# Binder design against a CBM-cenC domain-containing protein

Our target is the CBM-cenC domain-containing protein from Lentisphaerota, possibly just one domain of it.

Target sequence: MKLLVQTFILGVAFQSFSVFGGEILKNGGFENDMDSWRTTDWKQKSGVLSVDSTVASSGKKSFKLTNDSFEQTTMLEQDVELIASKKYTLKFKIKTVSVVPQSETKGAGAAIMILNAGKHAIEVSPSGSWKQATGTNDWQDCAVEFSPENINGSSKIYLVLRKATGTAYFDAVSLVCDDK

Starting binder, 65 residues: MTEQEKLEAAFNDFQGKMLDEYELLEGKEYTVSLKDGKVYLKAKGATDEQIKEVEENFLEYLESQ

Modelled complex:
């Protein structure tokens, strides 16, 4: 009993303490399947989410989102702890296959979003900030730097495919705190 | 944590679960409050129809929790 309690406490403390040389995302390469990630689909209909072992940019696995209807909003999320006024760099790789956005609809396509990241959310794809990936594109790198202001409650990062049909793959997702 | 702080945290969670509601308010100054079982949203730059939609959906979200 005493040893198990000490081991558990030390395990939790090491997880909290081993903050990673600045990396704050867990399992961003999906080599541990969906560990630390979860689905979000209250009221909105989801497409298919899966770890893919045959398509990867880094390592052996990537995360795949597939929609067959414009009505689907497919998302994978992780809680992240952002500290106001600290600097962060988000990096990821993304591949798209036949992503067809609903005609001229805002937010249509694939992107990474970070909500509760200051006055403005972060939304980024290879098409730029506040733009989504569409069409068919082999692996592309994305990066954005930001510094959040006024954090209230928990921040969340999302892999998103919405208002579009097709498939998006995400890999090598990294969120690093650049401040010491 | 105050009741207002709890409400605001729940609103942030709601927006993450329903990105259309997030998009309506992105970049806008807004406040949310709860009084007598009703949600009140004040948001500069949003239409009355948009505000009503967010209020109704957030109340439904709160009741589902």
């Amino acid at each position: 009993m005493k040893l198990l309690v000490q081991t558990f406490i030390l395990g939790v403390a090491f997880q909290s303490f081993s903050v990673f040389g600045g990396e704050i995302l867990k399992n961003g390469g999906f080599e541990n399947d969906m560990d630390s990630w979860r689905t979000t689909d209250w009221k909105q209909k989801s497409g298919v989410l899966s770890v893919d072992s045959t398509v990867a940019s880094s390592g052996k696995k990537s995360f795949k989102l597939t929609n067959d209807s414009f009505e689907q909003t497919t998302m994978l999320e992780q809680d992240v702890e952002l500290i106001a006024s600290k600097k962060y760099t988000l990096k990821f790789k993304i591949k798209t296959v036949s992503v067809v956005p609903q005609s001229e609809t805002k937010g249509a396509g694939a992107a990474i979003m970070i909500l509760n990241a200051g006055k403005h959310a972060i939304e980024v794809s290879p098409s730029g900030s506040w733009k989504q990936a569409t069409g068919t594109n082999d692996w592309q790198d994305c990066a954005v730097e930001f510094s959040p202001e006024n954090i209230n409650g928990s921040s969340k990062i999302y892999l998103v495919l919405r208002k579009a049909t097709g498939t998006a793959y995400f890999d090598a997702v990294s969120l690093v705190c650049d401040d010491k | 944590m105050t009741e207002q702080e709890k409400l605001e945290a729940a609103f942030n969670d709601f927006q993450g679960k329903m990105l259309d509601e997030y998009e309506l308010l992105e970049g806008k100054e807004y406040t949310v409050s709860l009084k007598d079982g009703k949600v009140y949203l004040k948001a500069k730059g949003a239409t009355d129809e948009q505000i009503k939609e967010v209020e109704e959906n957030f109340l439904e979200y709160l009741e589902s929790q």

Every structure and every binding outcome I describe here is computed; none has been measured at the bench.

## 1. G16Q

Our first candidate changes one residue of the starting design, G16Q. With this substitution, the binder is predicted to grip the target worse. Gly16 sits on the binder's helix 1, where it only grazes the target's Thr40, Met75, Leu115 and Tyr158. Glutamine brings a longer, polar side chain to that close spot. The model no longer settles on a clear placement, so we can't read new contacts for Gln16. My inference is that there is little room here for the added bulk. The starting design remains the current lead.

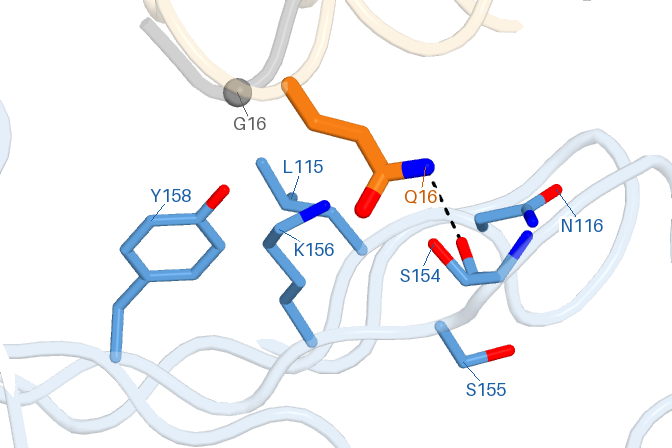
G16Q in close-up, with the old side chain in gray, the new one in orange and target residues, including Leu115, Lys156 and Tyr158, in blue. Dashes in these pictures mark polar contacts in a single prediction; the text follows the consensus of the predictions, so the two can differ.

## 2. N12L

Next, still on the starting design, comes N12L. Carrying this substitution, the binder is predicted to attach to the target less firmly. Asn12 is also on helix 1, and its side chain hydrogen-bonds to the backbone of the target's Asn152, in a loop. Leucine has no polar group to make that bond. The likely cost is this lost polar contact, although the modelled placement is too uncertain to show what Leu12 does instead. The starting design stays in front.

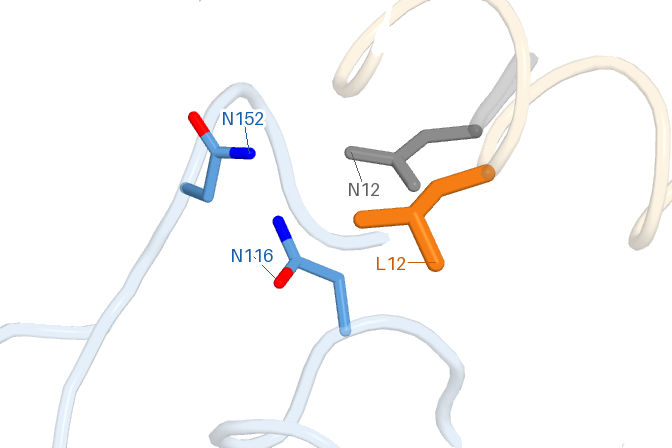
N12L in close-up, with the target's Asn116 and Asn152.

## 3. E23D

Now we move to helix 2 of the binder, with E23D. The binder with this substitution should bind the target more avidly than the current lead, by a plain margin in the predictions. Glu23 forms salt bridges with the target's Arg162 and Lys163. Asp23 keeps the negative charge and the bridge to Arg162, gives up Lys163, and now rests against the target's Lys106, with its own backbone hydrogen-bonding there too.

Other contacts shift as well. The binder's Glu26 gains a salt bridge with Lys106 and Asn12 comes up against Asn116, while Leu19, Asp20 and Tyr22 each lose a contact. A shorter acid seems to suit this basic patch, perhaps by allowing the closer approach to Lys106. E23D is carried forward, and this design is the new current lead.

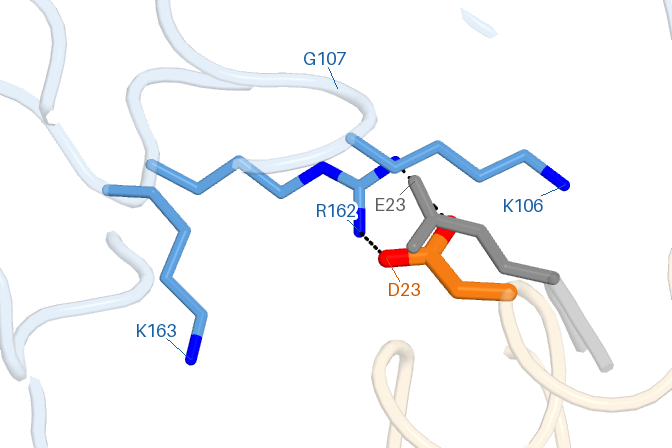
E23D in close-up, with the target's Lys106, Gly107, Arg162 and Lys163.

## 4. L19N

On that new lead, we look at L19N, again on helix 2. As far as binding the target goes, this substitution is predicted to be strongly detrimental. Leu19 lies against the target's Met75, Met113 and Arg162, and its backbone hydrogen-bonds to Gln44. Asparagine is polar, and it offers those methionines a much poorer partner than leucine does. With Asn19 in place, the model finds no placement it can trust. Losing a greasy contact is the simplest reading. The lead is unchanged.

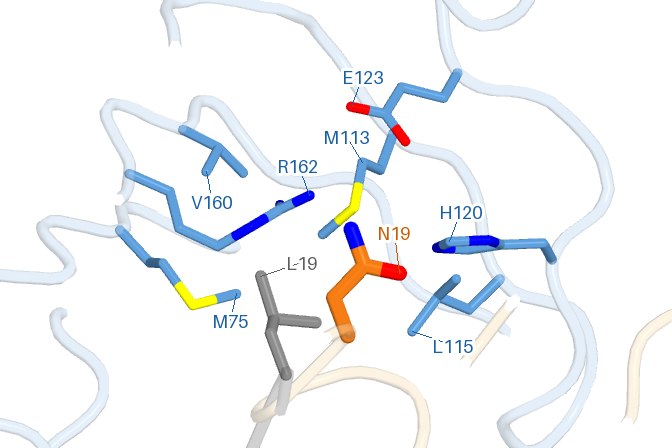
L19N in close-up, with target residues including Met75, Met113, Leu115 and Arg162.

## 5. D20E

The neighbouring residue gives us D20E. With it, the binder is predicted to grip the target about the same. In the lead, Asp20 makes a salt bridge with the target's Lys163. Glu20 has the same charge on a longer side chain, but the model shows it only skimming Gln44, with the bridge gone. So the contacts alone would suggest a loss that the ranking doesn't show. Perhaps keeping a negative charge near this basic patch is enough. With no gain predicted, Asp20 stays.

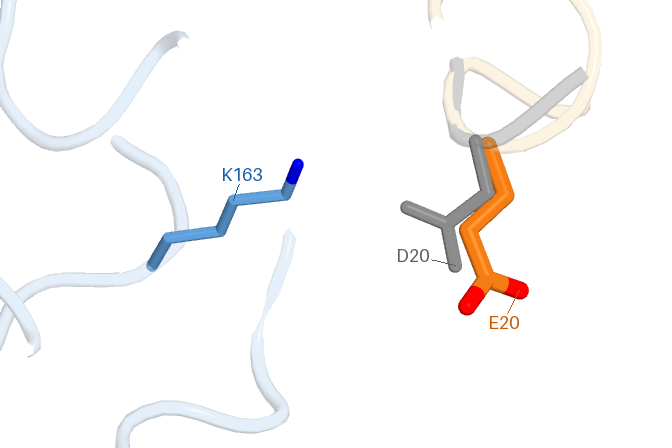
D20E in close-up, with the target's Lys163.

## 6. G16Y

We return to helix 1 and to glycine 16, this time with G16Y. Carrying this substitution, the binder is predicted to attach to the target less firmly. Tyr16 does find a partner, the target's Leu115, where the glycine made only slight contacts. But its neighbours pay: the binder's Tyr22 loses its own contact with Leu115, Asn12 leaves Asn116, and Leu19 loses its backbone hydrogen bond to Gln44. As with glutamine, the extra size probably crowds a close-fitting spot. Gly16 is kept.

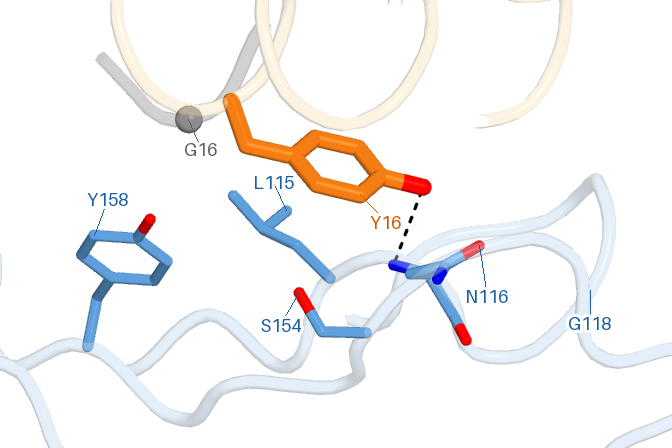
G16Y in close-up, with target residues including Leu115, Asn116 and Tyr158.

## 7. N57E

Over on helix 3, the candidate is N57E. The binder with this substitution should bind the target far less avidly than the current lead, according to the predictions. Asn57 has only light contact with the target's Trp42 and Lys43. On paper, an acid beside a lysine looks attractive. Yet the model can't place this version reliably, and no new salt bridge can be read from it. The contacts don't explain so large a drop, and I would leave it at that. The lead stands.

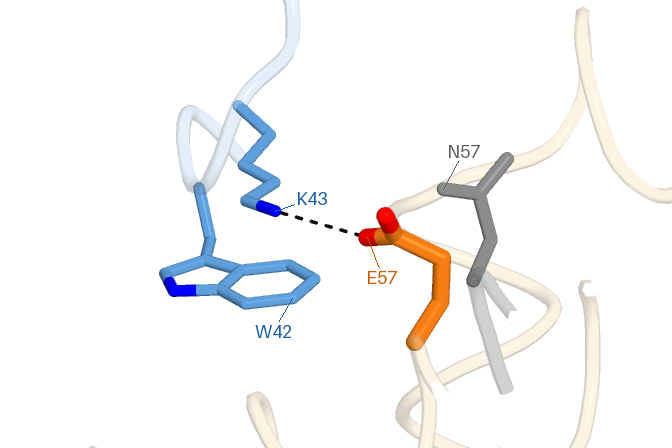
N57E in close-up, with the target's Trp42 and Lys43.

## 8. E26M

In the loop after helix 2 we have E26M. As far as binding the target goes, this substitution is predicted to be detrimental. Glu26 pairs with the target's Lys106 and lies against Trp130. Met26 keeps Trp130 and adds Met113 and Leu115, so it actually gains greasy contact. What it can't do is answer the charge on Lys106. Asp20 also loses its bridge to Lys163, and Asn12 swaps its hydrogen bonds for one to the backbone of Ala117. The lost charge pairing probably outweighs the new contacts. Glu26 remains.

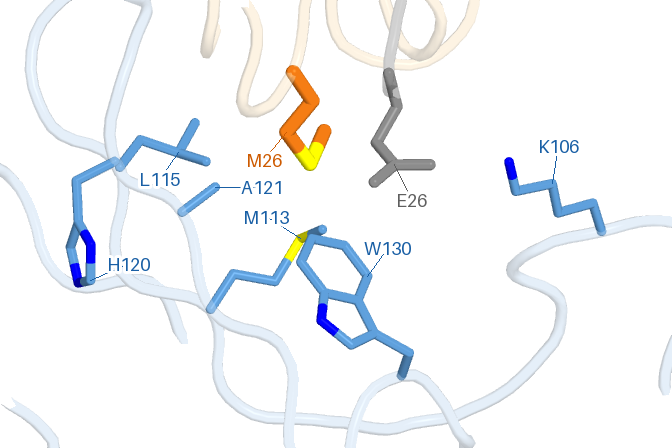
E26M in close-up, with target residues including Lys106, Met113, Leu115 and Trp130.

## 9. Y22M

Back on helix 2, consider Y22M. With it, the binder is predicted to grip the target worse. Tyr22 covers the target's Met113, Leu115 and Ala121 with its ring. Methionine is greasy too, but it has no ring, and here it holds no lasting contact with the target. Some compensation appears nearby: the binder's Met18 reaches Lys43, and Asp20 hydrogen-bonds to Thr73. It isn't enough in the prediction. The broad aromatic surface seems to be what is missed. The lead keeps Tyr22.

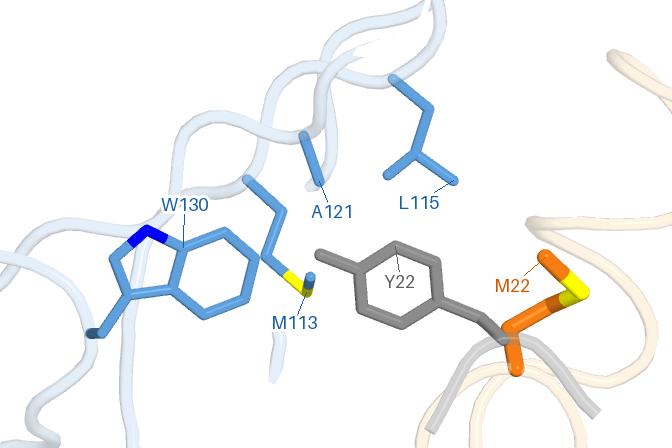
Y22M in close-up, with the target's Met113, Leu115, Ala121 and Trp130.

## 10. Y22I

The same position gives us Y22I. Carrying this substitution, the binder is predicted to attach to the target less firmly. Isoleucine is smaller than tyrosine, and the contacts with Met113, Leu115 and Ala121 disappear again. Asp20 picks up a salt bridge with the target's Arg162 and leans on Lys163, but the ranking still falls. This fits the idea that a ring-free side chain can't cover the patch. The current lead holds.

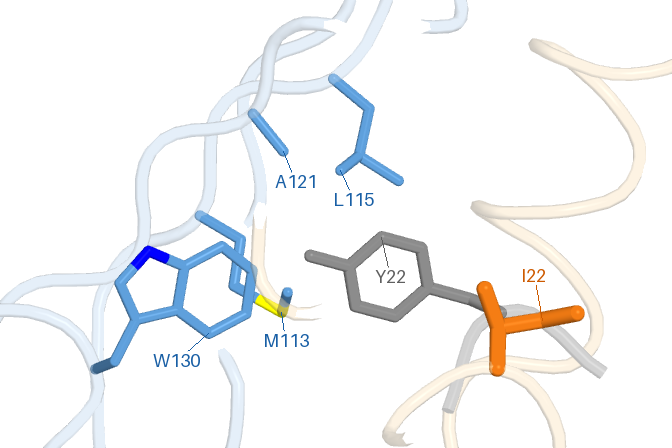
Y22I in close-up, with the target's Met113, Leu115, Ala121 and Trp130.

## 11. D23I

Now to the position already changed once, with D23I. The binder with this substitution should bind the target less avidly than the current lead, the predictions say. Asp23 bridges to Arg162 and sits against Lys106, with a backbone hydrogen bond there. Ile23 still touches both target residues, but it carries no charge to pair with them. Asp20 gains a bridge to Arg162 and Tyr22 reaches Trp130, without rescuing the ranking. Losing the acid is the likely cost. Asp23 stays.

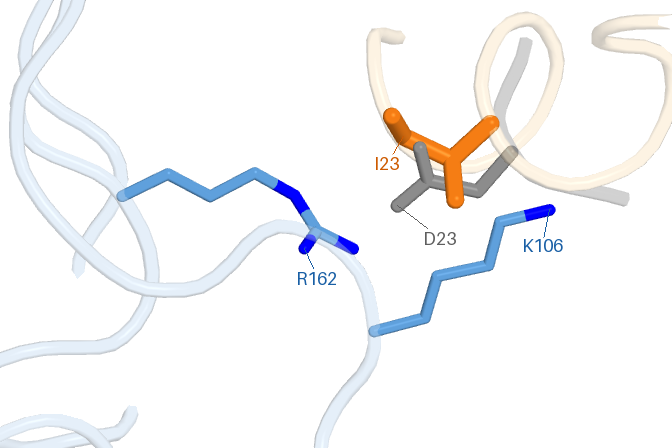
D23I in close-up, with the target's Lys106 and Arg162.

## 12. Y61H

Helix 3 gives us another candidate, Y61H. As far as binding the target goes, this substitution is predicted to be severely detrimental. Tyr61 lies against the target's Trp42, one aromatic side chain beside another. Histidine is aromatic as well, but smaller and more polar, so it probably covers that tryptophan less well. The model gives no dependable placement for this version, so its new contacts stay unknown. The lead keeps its tyrosine.

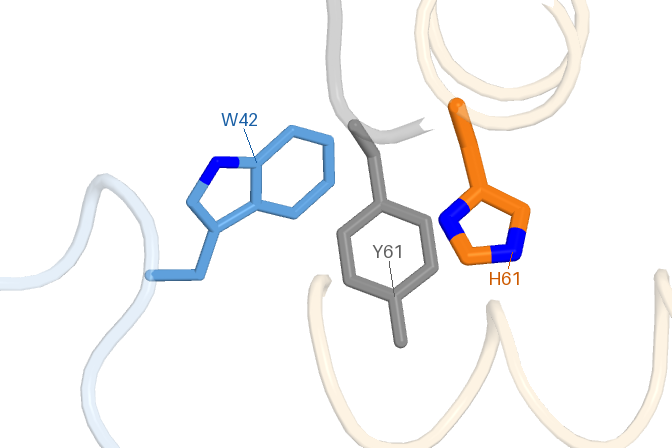
Y61H in close-up, with the target's Trp42.

## 13. D20M

At position 20 of helix 2, we now have D20M. With it, the binder is predicted to grip the target worse. Asp20's salt bridge with Lys163 goes, and Met20 finds no stable partner on the target. Leu19 does gain contact with Thr73. Set this beside D20E, which kept the charge and held its rank, and the negative charge looks like the part that matters. Asp20 is retained.

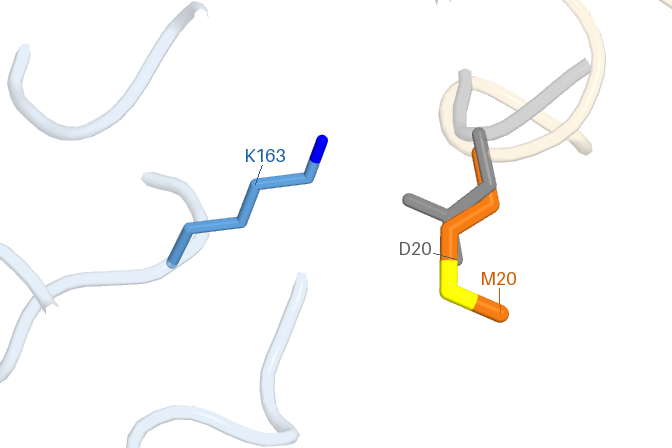
D20M in close-up, with the target's Lys163.

## 14. N12I

We come back to helix 1 for N12I, made on the lead that carries E23D. Carrying this substitution, the binder is predicted to attach to the target much more firmly. Asn12 touches Asn116, hydrogen-bonds to it, and bonds to the backbone of Asn152. Ile12 keeps only the contact with Asn116. Elsewhere, Leu19 gains Thr73 and Tyr22 gains a hydrogen bond to Glu123, while Glu26 loses its bridge to Lys106.

Those changes don't account for so large a gain, especially as N12L did poorly on the starting design. Isoleucine's branched shape may matter, or the different background may. N12I joins E23D in the new current lead.

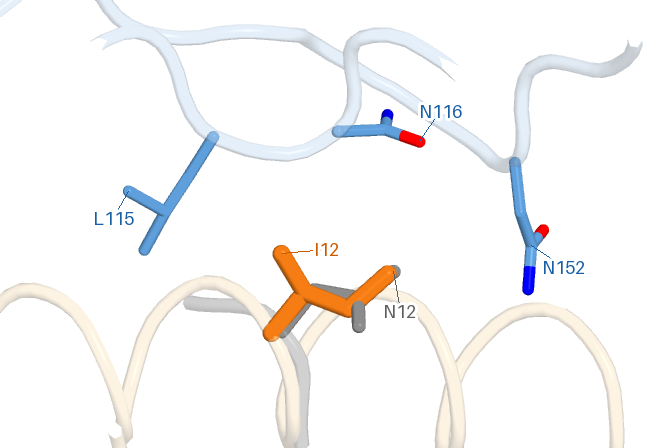
N12I in close-up, with the target's Leu115, Asn116 and Asn152.

## 15. Y22V

On this updated lead, the candidate is Y22V. The binder with this substitution should bind the target far less avidly than the current lead, by prediction. Tyr22 now has its hydrogen bond to Glu123 as well as its three greasy neighbours, and small Val22 holds none of them. Leu19 also loses Thr73, Lys17 loses its bridge to Glu77, and Asp13 ends up near that same Glu77, like charge by like charge. Valine most likely lacks the size to fill tyrosine's place. The lead is unchanged.

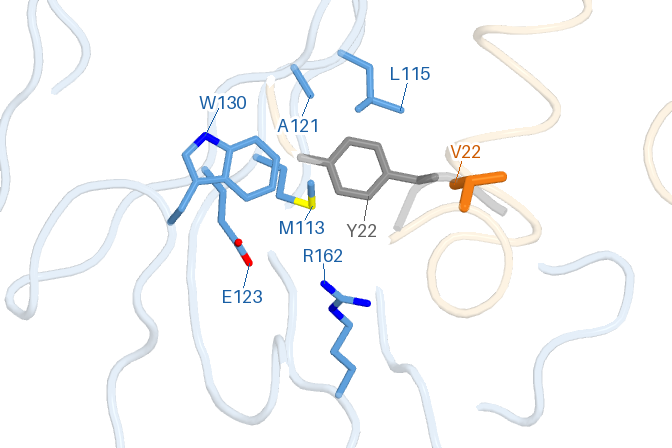
Y22V in close-up, with target residues including Met113, Leu115, Ala121 and Glu123.

## What this target wants from a binder

The overall best is therefore the starting design with E23D + N12I, predicted to bind far better than the start.

Final binder sequence: MTEQEKLEAAFIDFQGKMLDEYDLLEGKEYTVSLKDGKVYLKAKGATDEQIKEVEENFLEYLESQ

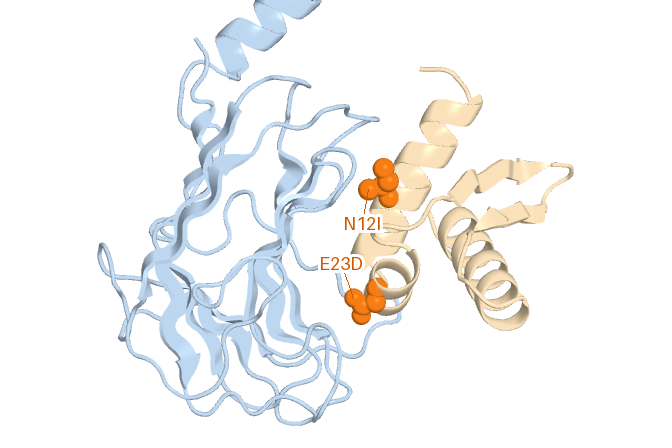
The whole final complex, with the target in pale blue, the binder in pale orange and the side chains that differ from the start as orange spheres.

What do the predictions favor? On helix 2, a tyrosine at 22 to cover Met113, Leu115 and Ala121; methionine, isoleucine and valine all fall short. Beside it, they favor a greasy leucine at 19 and not a polar asparagine. Facing the target's basic residues, they favor acids: aspartate at 23, either acid at 20, and glutamate at 26. Uncharged replacements there rank worse, even when they gain contacts.

On helix 3, Tyr61 against Trp42 looks important, and Asn57 is best left alone, for reasons the contacts don't reveal. On helix 1, glycine at 16 is favored over both larger side chains tried. Position 12 favors isoleucine in the improved background, but leucine failed in the original one, so don't read it as a general call for greasy residues.